The target is a glutathione S-transferase-like protein from Gammaproteobacteria.

Target sequence: MSNLFQNLTTQSVTLYYSPTCGYCYRVLNAIEAMNLKIATENIRFNNEARVELYKGGGKTQVPALRIKDAEGKIHWMYESLDIIEFLETQFTSPTA

Starting antibody Fv, numbered sequentially along each chain: VH: EVTLKESGPALVKPTQTLTLTCTFSGFSLDPIMVIDGWIRQPPGKALEWLANIIWNEENAYNPSLKNRLTISKDTSKNQVVLTMTNMDPVDTATYYCARWGFDGTAVWGQGTMVTVSS VL: DIQMTQSPSSLSASVGDRVTITCLASEDIDNELAWYQQKPGKAPKLLIYAADNLESGVPSRFSGSGSGTDYTLTISSLQPEDFATYYCQQYYFAPFTFGGGTKVEIK

Folding the sequences together gives this model.
Amino acid sequence: MSNLFQNLTTQSVTLYYSPTCGYCYRVLNAIEAMNLKIATENIRFNNEARVELYKGGGKTQVPALRIKDAEGKIHWMYESLDIIEFLETQFTSPTA
Amino acid sequence: EVTLKESGPALVKPTQTLTLTCTFSGFSLDPIMVIDGWIRQPPGKALEWLANIIWNEENAYNPSLKNRLTISKDTSKNQVVLTMTNMDPVDTATYYCARWGFDGTAVWGQGTMVTVSS
Amino acid sequence: DIQMTQSPSSLSASVGDRVTITCLASEDIDNELAWYQQKPGKAPKLLIYAADNLESGVPSRFSGSGSGTDYTLTISSLQPEDFATYYCQQYYFAPFTFGGGTKVEIK
């Protein structure tokens, strides 16, 4: 894990998803299993989210995790398994 | 295979509110990976999208009709409900419900004709 | 809103003809496009999804092509049962708009 992402809270991240995307539900199910409260944006219904996703990576591929670092800089993470690993590492340890 | 059936009044007077219900039945329902919605078609005219809803009740409306439409889900009854206020004769149409699944595959109801007249 | 411009609005063709129907999206819809066939008095029937994937049970004379903003439905050899109106629909972003339709008449 990068030092760039130290001191994040769950409010620092937002999951961008499509409601018919199977890999998106892999991430959503993992978030629920980790008992996390993560903001989500449905790119099929929210135009600002769709446009922001496109500008961030040049594509509207989902799932995508928008990460705001401690300095306020925006990073995008793709690939459902990478997103799940990141969330688990950042927010489940040390959990109850 | 899932099937969809629209129900509601066949005749509505101008200014009244239309309530349409889509009832889902069958197996292979995975409500968390689908988009449900309503489409209408005036006689002899093109299909017009009205509204969509997903499992967490996020929704989207046709912006030309957004102040008149409400879509909701009742998961206990396997139903999606559309309410359209202030009906006018130009709203006379066949109303369809549909479910879009993975990759945009879709299942449609048979449609219900709604006539708006005095 | 993403507007779908479908052309032609109608056409007449003979059995055996190759028929081409086009849809132009007002912005890139990333192949999130469906083609429907509708016969009088019936609900629309899905033919093609994801721009070029043939739905199960649909005859192979139907095909879809295109990308970005430009999409095409082709019927390679028109049959009498293909008399219908055809619609494209984008499902990339709500509202999930339809094209204006193409009425295919067989002569």

All structures and effects on binding described here come from computation, not experiment.

The first round changes H:Ile32 to Glu and H:Ile35 to Trp (H: and L: mark the heavy and light chains; target residues have no prefix). H:Ile32 lies against Tyr25, and H:Ile35 against Pro19 and Thr20. The variant ranks worse, so the start remains the working design. The tryptophan also reaches Phe45, but other binder residues lose contacts with Pro19, Arg44 and Phe45. The new glutamate sits near the target's Glu32, where repulsion may contribute.

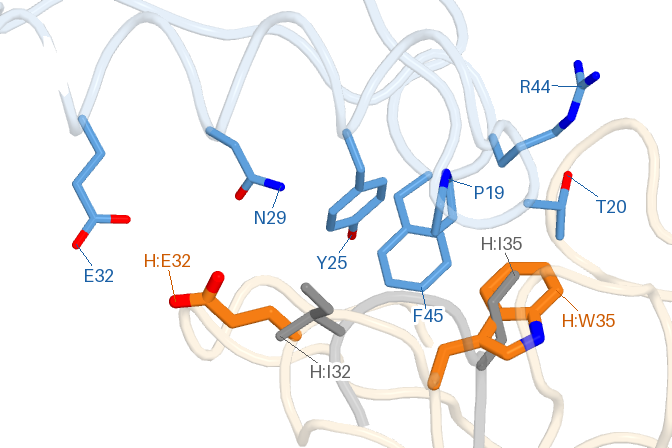
H:Ile32 to Glu and H:Ile35 to Trp with Pro19, Tyr25, Glu32 and Phe45, showing old side chains in gray, new ones in orange and target residues in blue. In every panel, a dashed line is a polar contact in that particular model; the text counts only contacts that most of the models share.

Round 2 changes H:Ile54, which contacts Pro19 and Phe45, to Leu. This ranks better and becomes the working design. Leucine keeps both partners, while H:Met33 gains Pro19, Cys24 and Leu28. Moving the side-chain branch may let the heavy chain settle more closely, outweighing losses that include the salt bridge from L:Glu27 to Arg50.

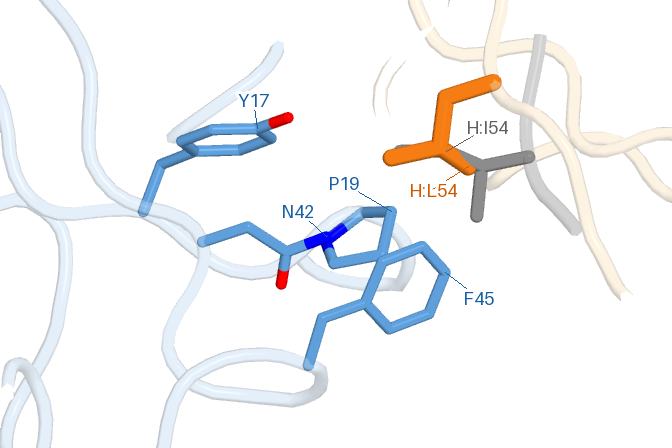
H:Ile54 to Leu beside Pro19 and Phe45.

Round 3 combines H:Glu58 to Tyr with L:Phe93 to Trp. The glutamate hydrogen-bonds to Tyr17 and touches Phe45; the phenylalanine covers Arg44 through Asn47, plus Arg50. The pair ranks far worse and is dropped. No reliable binding arrangement emerges, so crowding by the larger rings is only a possibility.

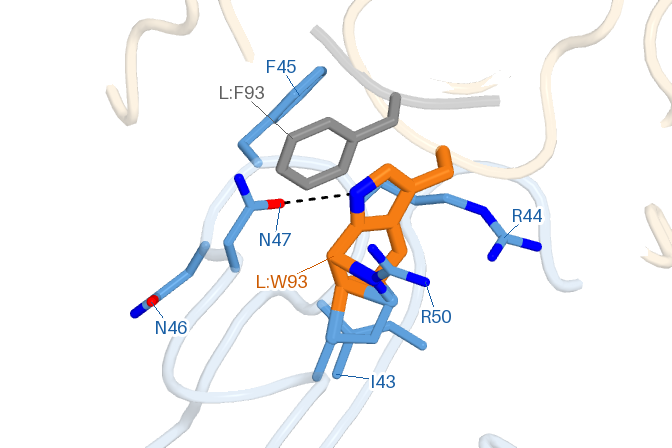
L:Phe93 to Trp with Arg44, Phe45, Asn47 and Arg50.

In round 4, H:Ile32 changes to Leu and H:Phe102 to Tyr. The isoleucine now touches Tyr25, Leu28, Asn29 and Glu32 on a target helix, and the phenylalanine meets Gly22 and Tyr25. The result ranks better, and both changes stay. Leucine keeps all those partners but Glu32, and tyrosine keeps both. A subtly improved fit is plausible, but neither change can be credited alone.

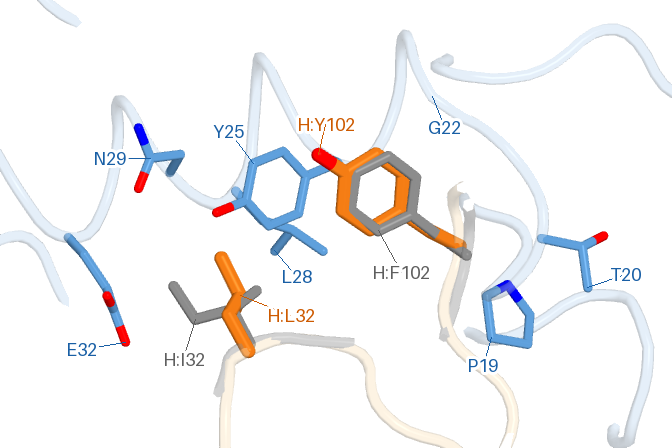
H:Ile32 to Leu and H:Phe102 to Tyr with Gly22, Tyr25, Leu28 and Asn29.

Round 5 changes H:Leu32 to Tyr and H:Asn56 to Thr. The leucine rests on Tyr25, Leu28 and Asn29, and the asparagine hydrogen-bonds to Tyr17. Ranking far worse, the variant is discarded. Tyrosine retains only Tyr25 and threonine merely grazes Tyr17, so reduced helix packing and the missing hydrogen bond could both matter.

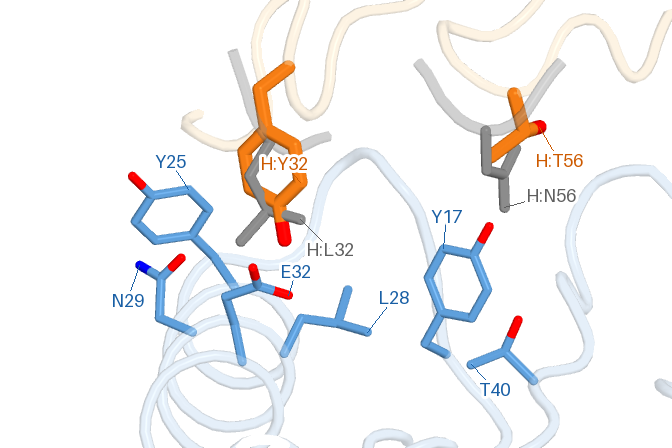
H:Leu32 to Tyr and H:Asn56 to Thr near Tyr17, Tyr25 and Leu28.

Round 6 pairs H:Met33 to Ala with H:Asn52 to Trp. The methionine nestles among Pro19, Cys24, Tyr25 and Leu28, whereas the asparagine hardly reaches Phe45. This ranks far worse and is not kept. The binder cannot be placed with confidence; removing a well-packed side chain, adding bulk near Phe45, or both may be responsible.

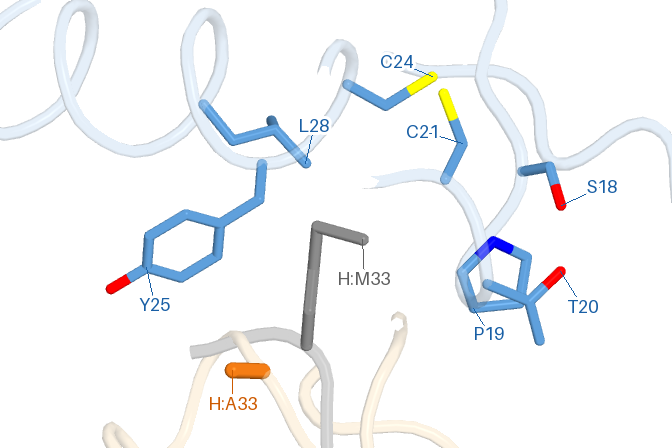
H:Met33 to Ala, overlaid on the earlier design's pose, with Pro19, Cys24, Tyr25 and Leu28.

Round 7 changes H:Ile35, in contact with Pro19, to Thr. The ranking is about the same, and isoleucine stays. Threonine only brushes Pro19, while backbone hydrogen bonds appear from H:Tyr102 to Cys21 and from L:Tyr91 to Arg44. These may offset the lost packing.

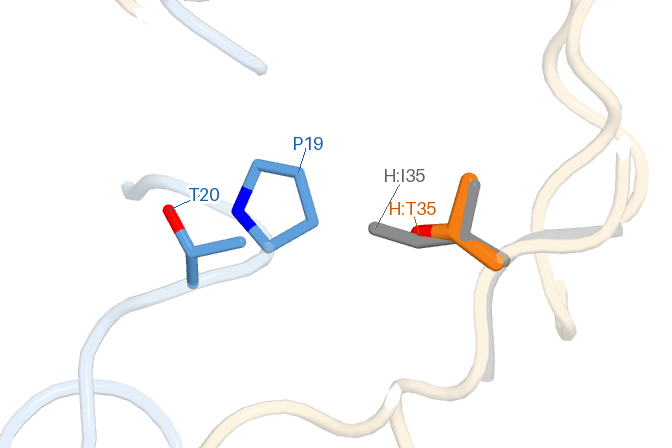
H:Ile35 to Thr beside Pro19 and Thr20.

Round 8 brings H:Asn59 to Lys and L:Phe93 to Ile. The asparagine skims Phe45, and the phenylalanine spans Arg44 through Asn47 and Arg50. The combination ranks better and is carried forward. Lysine remains peripheral, and isoleucine touches just Arg44 and Asn47. The contacts neither explain the gain nor show which change supplies it.

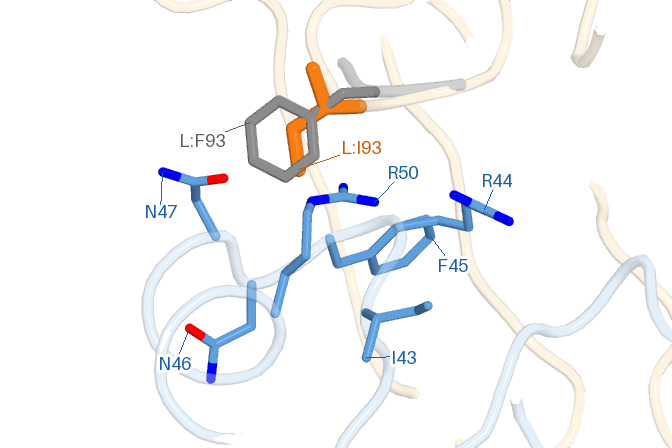
L:Phe93 to Ile with Arg44, Asn47 and Arg50.

Round 9 changes H:Met33 to Phe and H:Leu54 back to Ile. The methionine contacts Pro19, Cys24, Tyr25 and Leu28, and the leucine Pro19 and Phe45. This variant ranks far worse and is set aside. Isoleucine keeps both partners, but phenylalanine meets only Gly22 and Tyr25, and H:Leu32 and H:Tyr102 lose helix contacts. The rigid ring may not fit where flexible methionine does, and the reversion undoes the change favored in round 2.

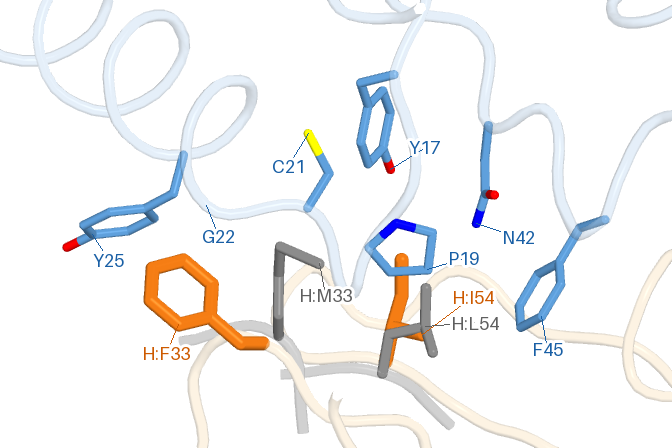
H:Met33 to Phe and H:Leu54 to Ile with Pro19, Gly22, Tyr25 and Phe45, the old binder overlaid on the new pose.

In round 10, H:Leu32 changes to Tyr and H:Ala60 to Ile. The leucine lies along Tyr25, Leu28 and Asn29, and the alanine against Phe45. Together they rank far worse, and neither is kept. Isoleucine still meets Phe45, but tyrosine trades packing for a hydrogen bond to Asn29, and H:Met33 loses Pro19, Cys24 and Leu28. As in round 5, tyrosine may be too bulky here, though neither round isolates it.

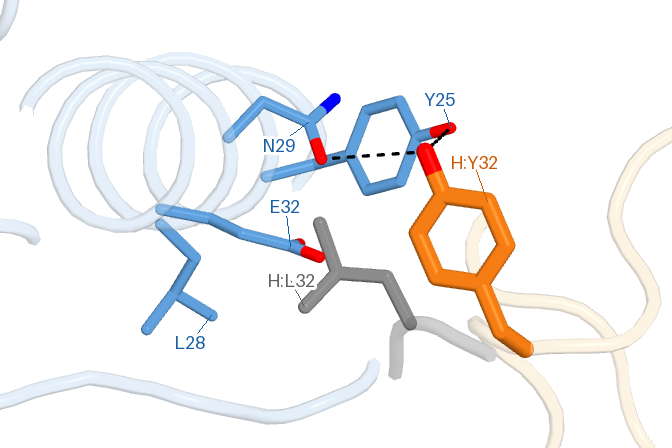
H:Leu32 to Tyr facing Tyr25, Leu28 and Asn29.

Round 11 combines H:Trp55 to Ile with L:Ile93 to Ser. The tryptophan contacts Tyr17 and Leu28, and L:Ile93 contacts Arg44 and Asn47. The ranking is far worse, so the working design stands. Serine hydrogen-bonds to Asn47 and Arg50, but H:Ile55 has no lasting contact, and H:Leu32 and H:Met33 lose some packing. The large ring probably helps support this hydrophobic cluster.

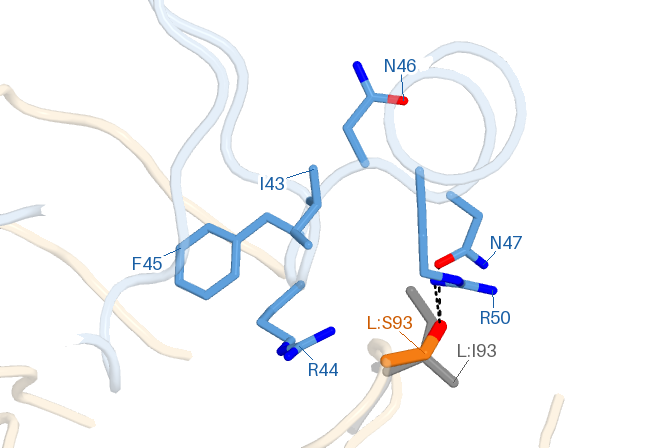
L:Ile93 to Ser near Arg44, Asn47 and Arg50.

Round 12 changes H:Met33 to Ser and H:Ile35 to Val. Both old residues touch Pro19, and the methionine also reaches Cys24, Tyr25 and Leu28. The pair ranks worse and is dropped. Valine contacts Pro19 and Thr20, while serine keeps only Tyr25, making the lost methionine packing the likelier cause.

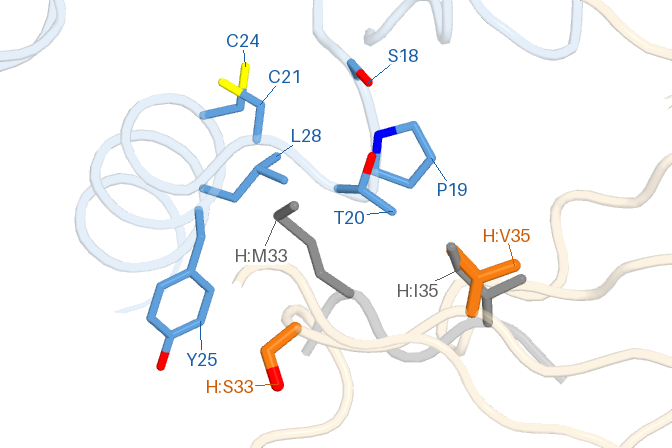
H:Met33 to Ser and H:Ile35 to Val with Pro19, Thr20, Tyr25 and Leu28.

Round 13 makes the changes H:Glu58 to Arg and H:Tyr102 to Glu. H:Glu58 hydrogen-bonds to Tyr17 and leans on Phe45; the tyrosine touches Thr20, Gly22 and Tyr25. The result ranks far worse and is discarded. Without a dependable model of the complex, the charge reversal and the loss of the ring both remain possible causes.

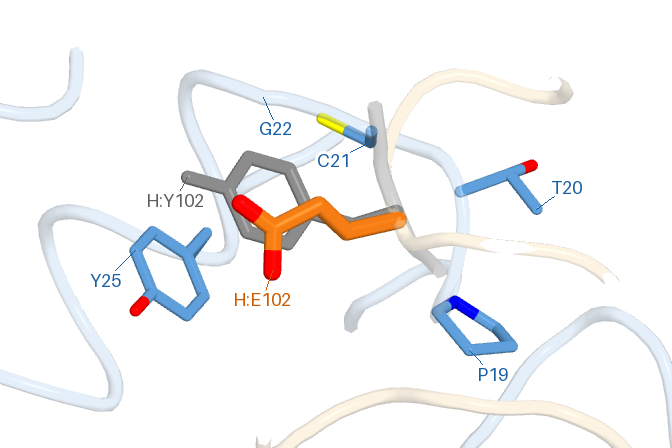
H:Tyr102 to Glu beside Thr20, Gly22 and Tyr25.

Round 14 changes H:Ile35 to Glu and H:Thr105 to Ser. The isoleucine touches Pro19, while the threonine has no consistent target partner. This ranks better and becomes the working design. H:Glu35 contacts Phe45 and forms a salt bridge with Arg44, as L:Glu32 gives up its own bridge to that arginine and hydrogen-bonds to Thr20. Since serine also lacks a stable contact, the new charge pair is the likelier contributor, though it is not tested alone.

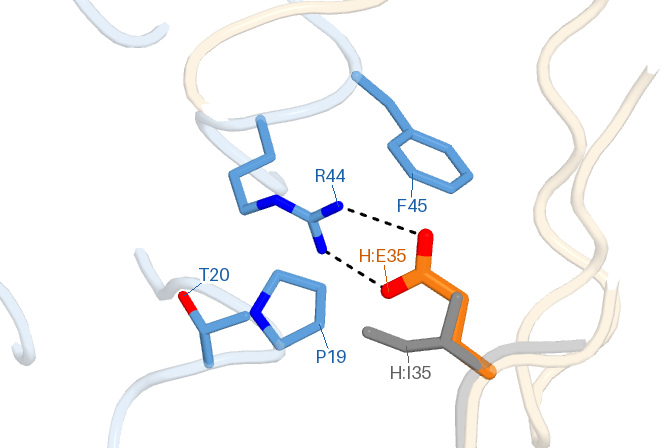
H:Ile35 to Glu with Pro19, Arg44 and Phase45.

Round 15 changes H:Gly101, which makes no persistent target contact, to Asp. The variant ranks worse, and glycine stays. Aspartate finds no partner either, yet H:Leu32 loses Leu28 and Asn29, and H:Met33 loses Pro19. The effect appears indirect, perhaps through a change in loop shape.

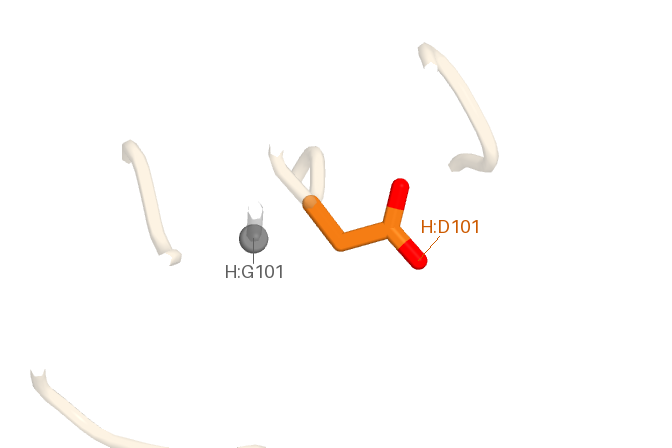
H:Gly101 to Asp, with no target residue close enough to be drawn.

Round 16 pairs H:Leu32 to Arg with H:Tyr102 to Asn. The leucine contacts Tyr25, Leu28 and Asn29, and the tyrosine Gly22 and Tyr25. The combination ranks far worse and is not adopted. Arginine hydrogen-bonds to Asn29 and the Leu28 backbone and forms a salt bridge with the target's Glu32. However, asparagine scarcely meets Pro19 and Tyr25, and H:Met33 loses Pro19 and Leu28. The added polar bonds apparently cannot replace the lost packing.

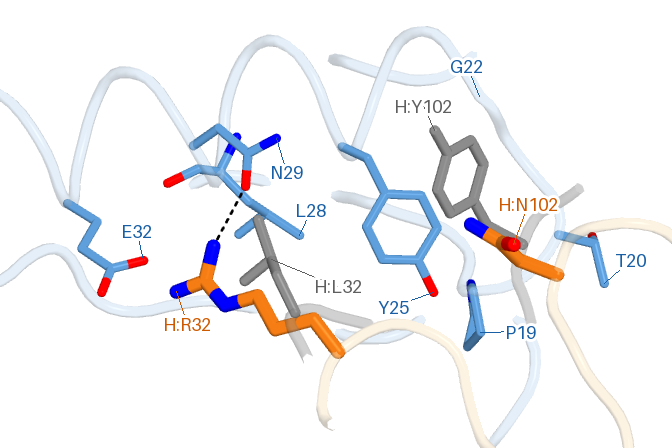
H:Leu32 to Arg and H:Tyr102 to Asn with Tyr25, Leu28, Asn29 and Glu32.

The best design is the one from round 14, which ranks far better than the start and has a confidently predicted interface. It carries H:Ile32 to Leu, H:Ile35 to Glu, H:Ile54 to Leu, H:Asn59 to Lys, H:Phe102 to Tyr, H:Thr105 to Ser and L:Phe93 to Ile.

Final sequence: VH: EVTLKESGPALVKPTQTLTLTCTFSGFSLDPLMVEDGWIRQPPGKALEWLANILWNEEKAYNPSLKNRLTISKDTSKNQVVLTMTNMDPVDTATYYCARWGYDGSAVWGQGTMVTVSS VL: DIQMTQSPSSLSASVGDRVTITCLASEDIDNELAWYQQKPGKAPKLLIYAADNLESGVPSRFSGSGSGTDYTLTISSLQPEDFATYYCQQYYIAPFTFGGGTKVEIK

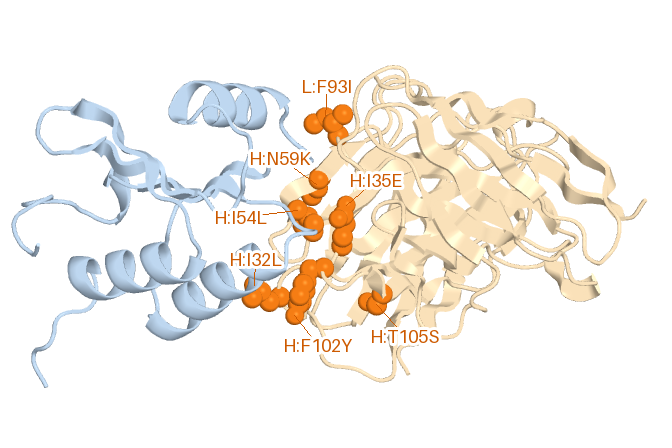
The whole final complex, with the target in pale blue, the binder in pale orange and side chains that differ from the start as orange spheres.

Against this target, the predictions favor hydrophobic packing on Pro19 and the helix bearing Tyr25 and Leu28, supplied by aliphatic H:Leu32 and H:Leu54, flexible H:Met33, and aromatic H:Trp55 and H:Tyr102. They favor polar groups at specific sites: H:Asn56 and H:Glu58 as hydrogen-bond partners for Tyr17, and acidic H:Glu35 opposite Arg44. Around Arg44 and Phe45, small H:Ala60 and nonpolar L:Ile93 and L:Phe96 complete the modelled interface, with backbone hydrogen bonds from L:Tyr91 and L:Ala94.

The predictions disfavor tyrosine or charged residues in place of H:Leu32, small or aromatic replacements for H:Met33, loss of the H:Trp55 or H:Tyr102 ring, replacement of the Tyr17 hydrogen-bond partners, and aspartate in place of H:Gly101. All but the last rest on paired changes, so their individual costs remain uncertain.